Q: What surface does this minibinder cover on its target, the HNH homing endonuclease from Zindervirus?

Target: MELWLPVKGYEGRYSVSNRGVVVSHLTGKQLTQSCNTFGYKQVSLHKDGKQVSKTVHRLVAEVFIPNHNSLPFVNHKDEDKTNNDVSNLEWCTCQYNTEYSCAKEFTFISPEGKVVDVFNLSSFCKANKLDKAAMQKVSAGLRKSHKGWKSTT

Starting binder: MSPRERAEQRAREMRAAGVEPEQVRNFVGIDLSAIELGILTPEEQRSLLRNANRIIRRTRRERARRARQ

Predicted complex (target, then binder):
């Protein structure tokens, strides 16, 4: 069964289905999907007189797949970038098509004592309400902790 | 009338007006998903209804214009 959710930040204007279809509420028609230079399907969204291109796989994952760990990428499990069914998508720490080398930037010990690998410090700090500069100092050994977060070293 | 029955009635009205099948399926799917999952506010749901009615009126006008030519 096809399910529809509002596109994040465009509630009332666009919806996206669990099969990767994007529809305008104004027209009821599917938006044209193009491929970017990396082979990902994208659509053009309009809001407040501005046009922004968004990749379809991320639109689907953002509304249908929880991302509690603030992972930066969305992976196509079958390696077909045109298959944006939610069952084919997952949040991940790197792109499996090997277009980018995915290396952790930092490792921390959480306030609860768990080892946490960080692949994008800015996104991590935003999601956990942490100060990026403070966390950089913790990782460098210049500061013992920040809000209970510590360096592994 | 249940929210599902109302959505089905709207779909029949759109088809009767000559709205394209894809557009009808999209509006019904969005409407039913919003009802079943409780995702849209009542105001947002009313906005979807207004858009559907506008498309019905536009489609009827276009058909009437072509019938005279």
């Amino acid at each position: 069964m096809e399910l529809w959710l509002p596109v994040k930040g465009y509630e009332g204007r666009y919806s996206v289905s669990n099969r990767g279809v994007v529809v305008s509420h104004l027209t009821g028609k599917q938006l044209t999907q193009s491929c970017n230079t990396f082979g990902y399907k994208q659509v053009s969204l309009h809001k407040d007189g501005k046009q922004v291109s968004k990749t379809v796989h991320r639109l689907v994952a953002e509304v249908f797949i929880p991302n509690h760990n603030s992972l930066p990428f969305v992976n196509h499990k079958d390696e077909d970038k045109t298959n944006n069914d939610v069952s084919n998508l997952e949040w991940c720490t790197c792109q499996y098509n090997t277009e980018y080398s995915c290396a952790k930037e930092f490792t921390f010990i959480s306030p609860e004592g768990k080892v946490v690998d960080v692949f994008n410090l800015s996104s991590f700090c935003k999601a956990n309400k942490l100060d990026k500069a403070a966390m950089q100092k913790v990782s460098a050994g210049l500061r013992k902790s920040h809000k209970g977060w510590k360096s592994t070293t | 009338m249940s929210p599902r029955e109302r959505a089905e009635q709207r779909a029949r009205e759109m088809r009767a007006a000559g709205v394209e099948p894809e557009q009808v399926r999209n509006f019904v799917g969005i409407d039913l998903s919003a009802i079943e999952l409780g995702i849209l506010t009542p105001e947002e749901q009313r906005s979807l209804l207004r858009n559907a009615n506008r498309i019905i009126r536009r489609t009827r006008r276009e058909r009437a214009r072509r019938a005279r030519q």

A: It covers strands and loops near the target's N-terminus. Binder helix 2 lies across the target's Trp4, Ser15 and Val23, and both helices 2 and 3 reach the target loop from His25 to Lys29. All structures and outcomes here are computed, and none is confirmed by experiment.

Q: Each trial makes a swap in the template, the best design so far. What does G29R do?

A: G29R is predicted to bind better and becomes the template. In helix 2, glycine only grazes the target's Trp4, whereas arginine rests against that ring and forms a salt bridge with the target's Glu2. These contacts may help, though others shift too: binder Ile30 trades the target's Trp4 and Ser15 for His25.

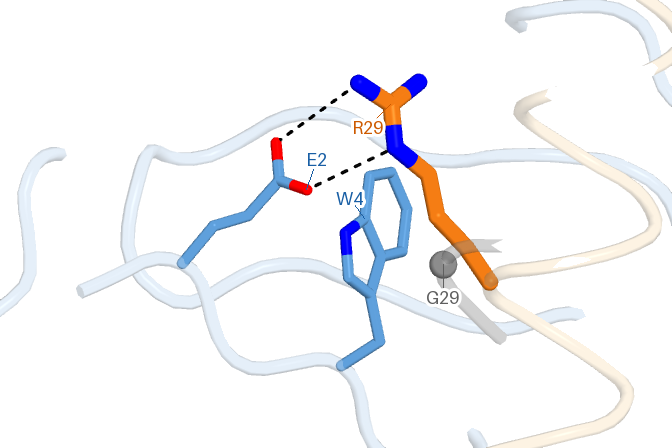
G29R, with the old side chain gray, the new one orange, and target Glu2 and Trp4 blue. Only one of the repeated predictions is pictured each time, with dashes for its possible hydrogen bonds; only those that persist from model to model count as bonds in the text.

Q: What about E44Y, in helix 3?

A: E44Y brings a large predicted gain and is carried forward. Glutamate touches the target's Gly12, while tyrosine lies against its Pro6 and His25. An aromatic ring plausibly suits those two rings better than a carboxylate does. Binder Ile30 also regains the target's Trp4 and Ser15.

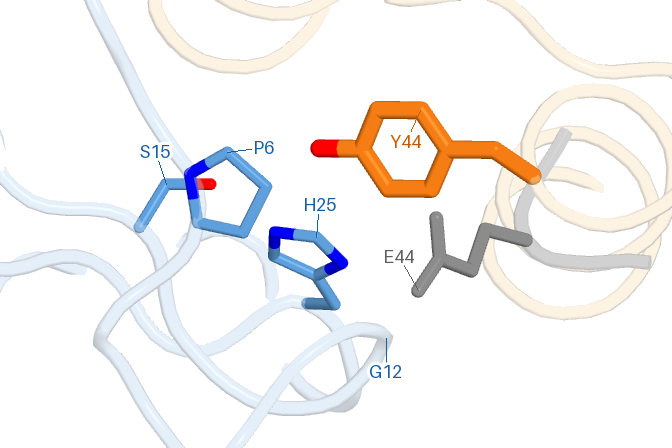
E44Y, with the old binder laid onto the new pose, near target Pro6, Gly12, Ser15 and His25.

Q: With Arg29 and Tyr44 in the template, how does S47K fare?

A: S47K is inferior by the score. This helix 3 serine skims the target's Gly12; lysine makes fuller contact and hydrogen-bonds to the backbone of target Glu11. However, binder Ile30 loses the target's Trp4 and Val23, and binder Ser33 loses its Leu3 contact, which may outweigh the new bond.

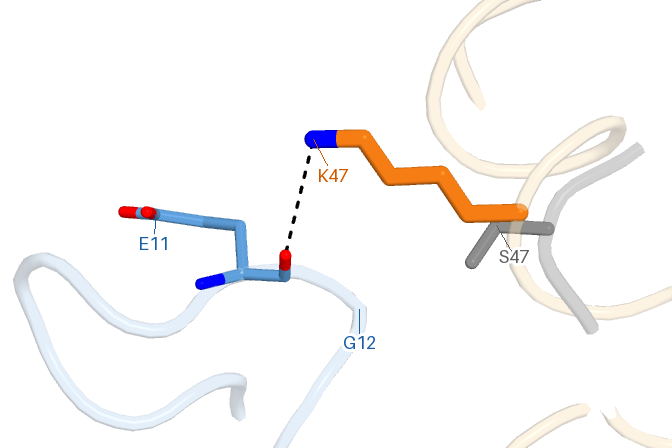
S47K beside target Glu11 and Gly12.

Q: And R29H?

A: R29H scores about the same, so arginine stays. Histidine keeps the contact with target Trp4 but lacks the salt bridge to Glu2, suggesting that the bridge adds little in this template.

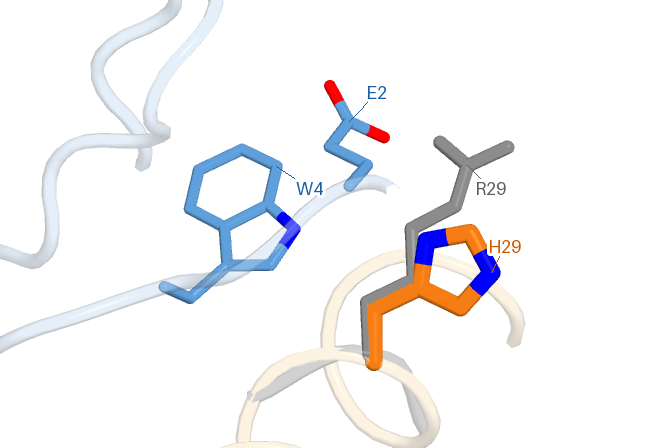
R29H beside target Glu2 and Trp4.

Q: What happens with Q23T, in helix 2?

A: Q23T leaves the prediction essentially unchanged and is not kept. Glutamine hydrogen-bonds to the backbone of target Thr27 and lies along Gly28 and Lys29. The shorter threonine reaches only Gly28, so the other contacts appear dispensable.

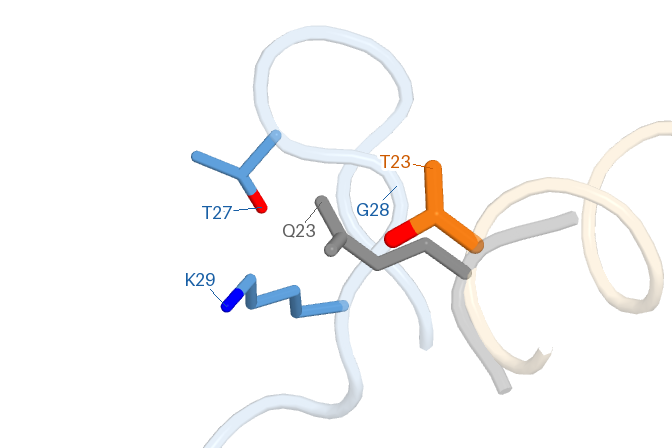
Q23T with target Thr27, Gly28 and Lys29.

Q: How does R58N compare?

A: R58N comes out level with the template, which stands. In helix 3, arginine only brushes the target's Thr27 and asparagine makes no lasting contact, so there seems to be little to lose.

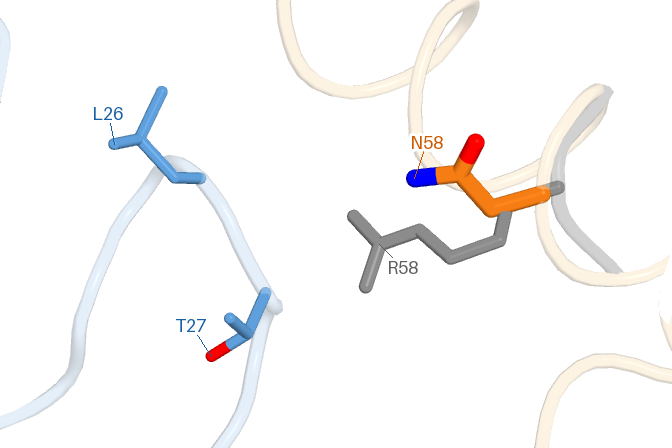
R58N with target Leu26 and Thr27.

Q: What does S47L do?

A: S47L is a predicted loss. Leucine settles against the target's Gly12, which serine scarcely reaches, and binder Leu37 picks up target Leu3. These added contacts do not explain the result, but since lysine also loses here, the position may prefer a small side chain.

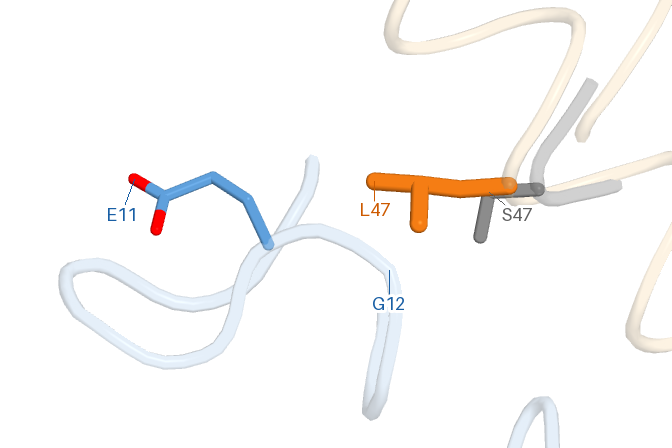
S47L near target Glu11 and Gly12.

Q: And Y44L?

A: Y44L is predicted to bind far worse. Leucine retains tyrosine's contact with target Pro6 but not with His25. Hydrophobicity alone seems insufficient; the longer, flat tyrosine may be needed to span both.

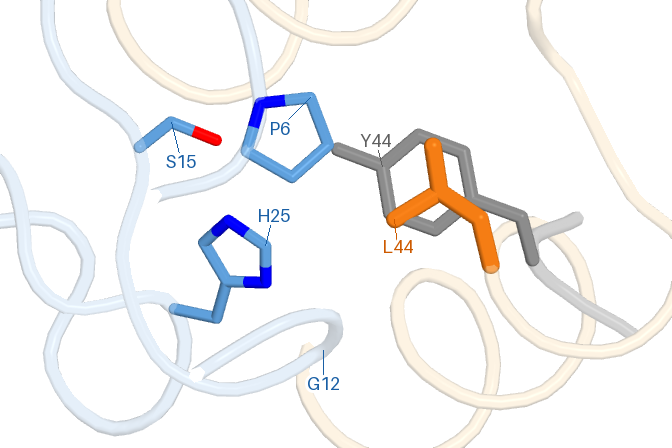
Y44L among target Pro6, Gly12, Ser15 and His25.

Q: What comes of R54F, in helix 3?

A: By the score, R54F is inferior. Arginine lies against the target's Leu26, while phenylalanine hardly meets it, although binder Leu37 gains target Leu3. A rigid ring may fit beside this loop less easily than a flexible chain.

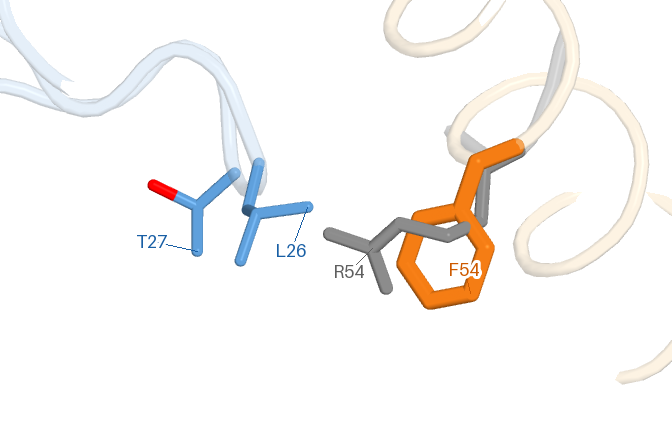
R54F near target Leu26 and Thr27.

Q: How about Q23Y?

A: Q23Y is predicted to bind worse. Tyrosine keeps the target's Gly28 and Lys29 but drops the hydrogen bond to Thr27. Threonine drops that bond without penalty, so the ring's bulk is the likelier cause.

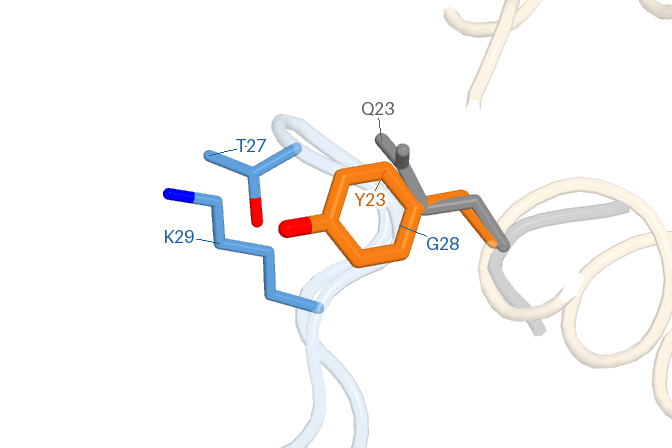
Q23Y alongside target Thr27, Gly28 and Lys29.

Q: What about R29G, which restores the starting residue?

A: R29G is superior by the score and becomes the template, with Tyr44 retained. The salt bridge to target Glu2 disappears, the contact with Trp4 becomes marginal, and binder Phe27 leaves target Gly28. Those losses do not account for a gain. Arginine is favored alongside binder Glu44 and glycine alongside Tyr44, so the preference may depend on the rest of the interface.

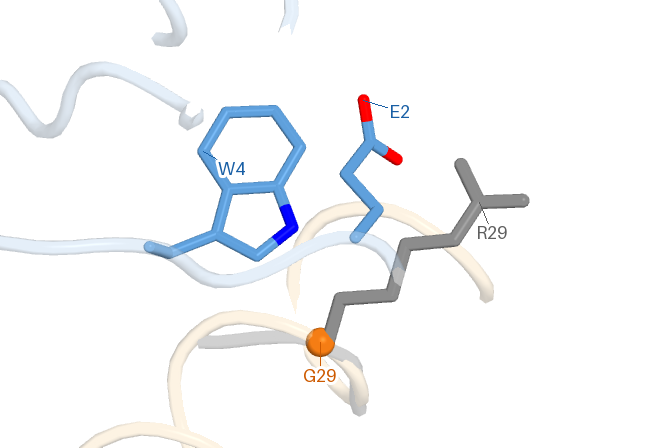
R29G near target Glu2 and Trp4.

Q: On that template, what does I39V do?

A: I39V makes no appreciable difference to the score, and isoleucine stays. From the binder loop between helices 2 and 3, isoleucine contacts the target's Pro6, whereas valine contacts Leu5. Binder Leu37 and Tyr44 also pick up target Leu3 and Gly12, respectively. Either branched side chain seems to suit this nonpolar patch.

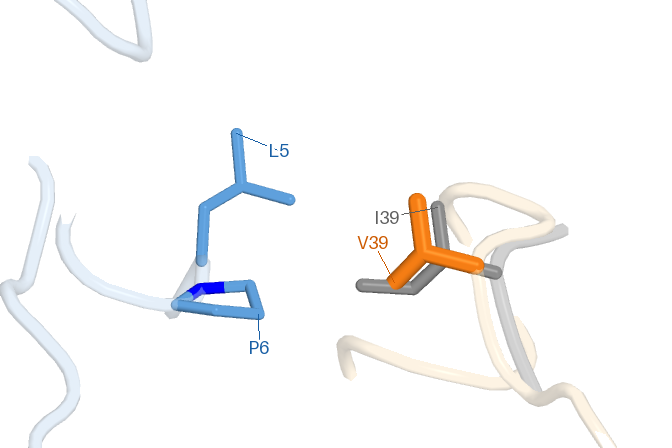
I39V with target Leu5 and Pro6.

Q: And R54I?

A: R54I is predicted to bind about equally well and is not adopted. In this template arginine only grazes target Leu26. Isoleucine sits more closely against it, a reasonable nonpolar pairing that brings no evident benefit.

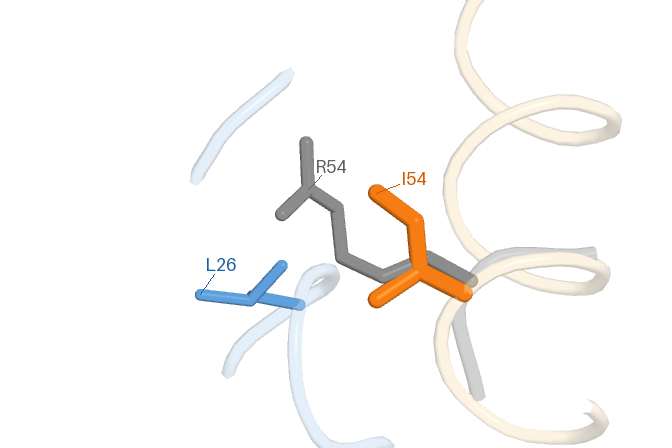
R54I beside target Leu26.

Q: How does I55Y fare, next along helix 3?

A: I55Y is roughly neutral by the score, so the template holds. Isoleucine touches the target's Leu26 and Thr27, and tyrosine only Thr27. On helix 2, Asn26 and Phe27 gain contact with the target's Thr27–Gly28 stretch, while binder Phe27 and Ile30 lose target His25. These shifts may cancel.

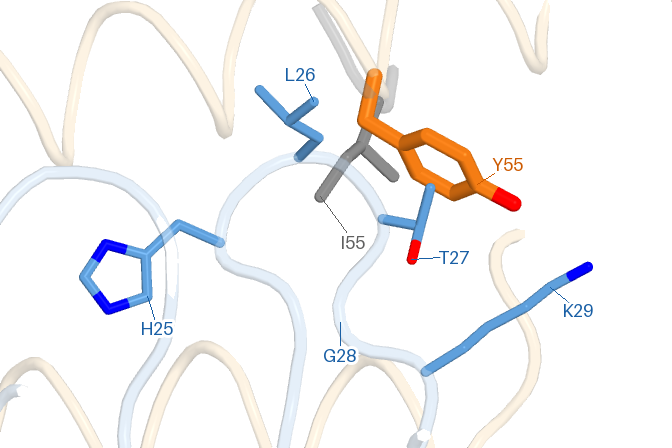
I55Y with target residues His25 through Lys29.

Q: What does the charge reversal R58E do?

A: R58E gives neither a predicted gain nor a loss, and arginine remains. In this template it hydrogen-bonds to the backbone of target Leu26, while glutamate finds no stable partner. Neither that bond nor the charge seems to matter much.

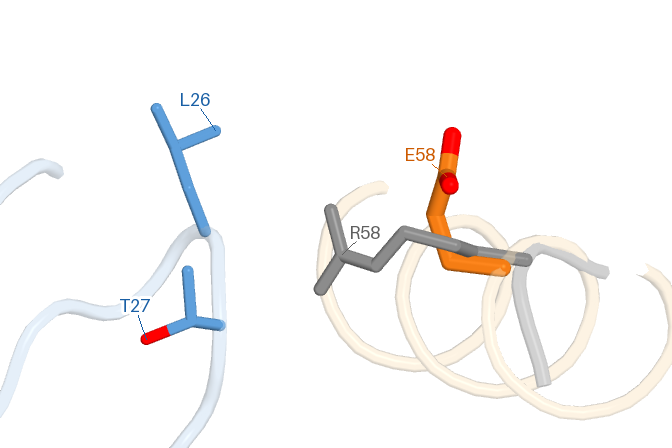
R58E near target Leu26 and Thr27.

Q: And Y44H?

A: Y44H produces a large predicted loss. Tyrosine's contacts with target Pro6 and His25 vanish, and histidine makes no persistent ones in their place. Its ring is aromatic but smaller and more polar, and apparently cannot fill the same space.

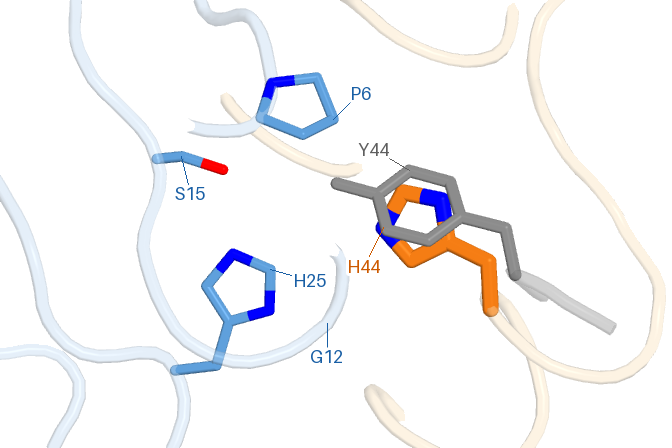
Y44H with target Pro6, Gly12, Ser15 and His25.

Q: Which design is best overall?

A: It is the template left by R29G, which differs from the start only by E44Y and is predicted to bind far better, with a confidently modelled interface.

Final binder: MSPRERAEQRAREMRAAGVEPEQVRNFVGIDLSAIELGILTPEYQRSLLRNANRIIRRTRRERARRARQ

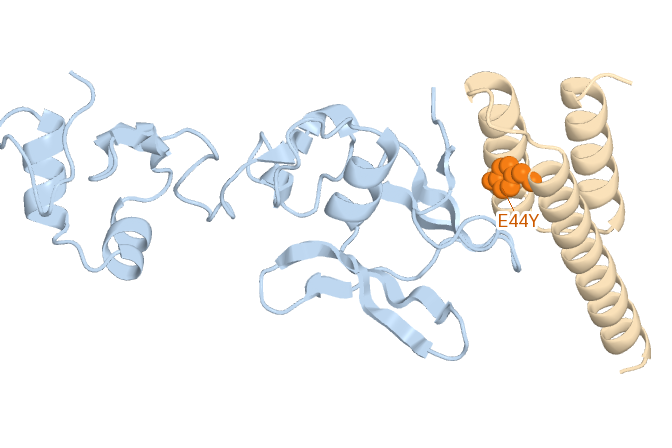
The whole final complex, with the target pale blue, the binder pale orange and the E44Y side chain as orange spheres.

Q: What does this target want from a binder?

A: Above all, the predictions favor tyrosine at binder position 44, spanning the target's Pro6 and His25; glutamate, leucine and histidine all score far lower.

The modelled interface also rests on binder residues that no trial varies. Nonpolar Ile30 covers the target's Trp4, Ser15, Val23 and His25. Binder Phe27 and Asn51 meet that same histidine, while the binder's polar Asn26 and Ser33 hydrogen-bond to the target backbone at Gly28 and Trp4.

Elsewhere on the binder, the predictions favor glycine at 29 once Tyr44 is present, and small serine at 47. They accept glutamine or threonine at 23, isoleucine or valine at 39, arginine or isoleucine at 54, isoleucine or tyrosine at 55, and either charge at 58. They argue against lysine or leucine at 47, tyrosine at 23 and phenylalanine at 54, and against assuming that an added salt bridge or hydrogen bond makes a better design.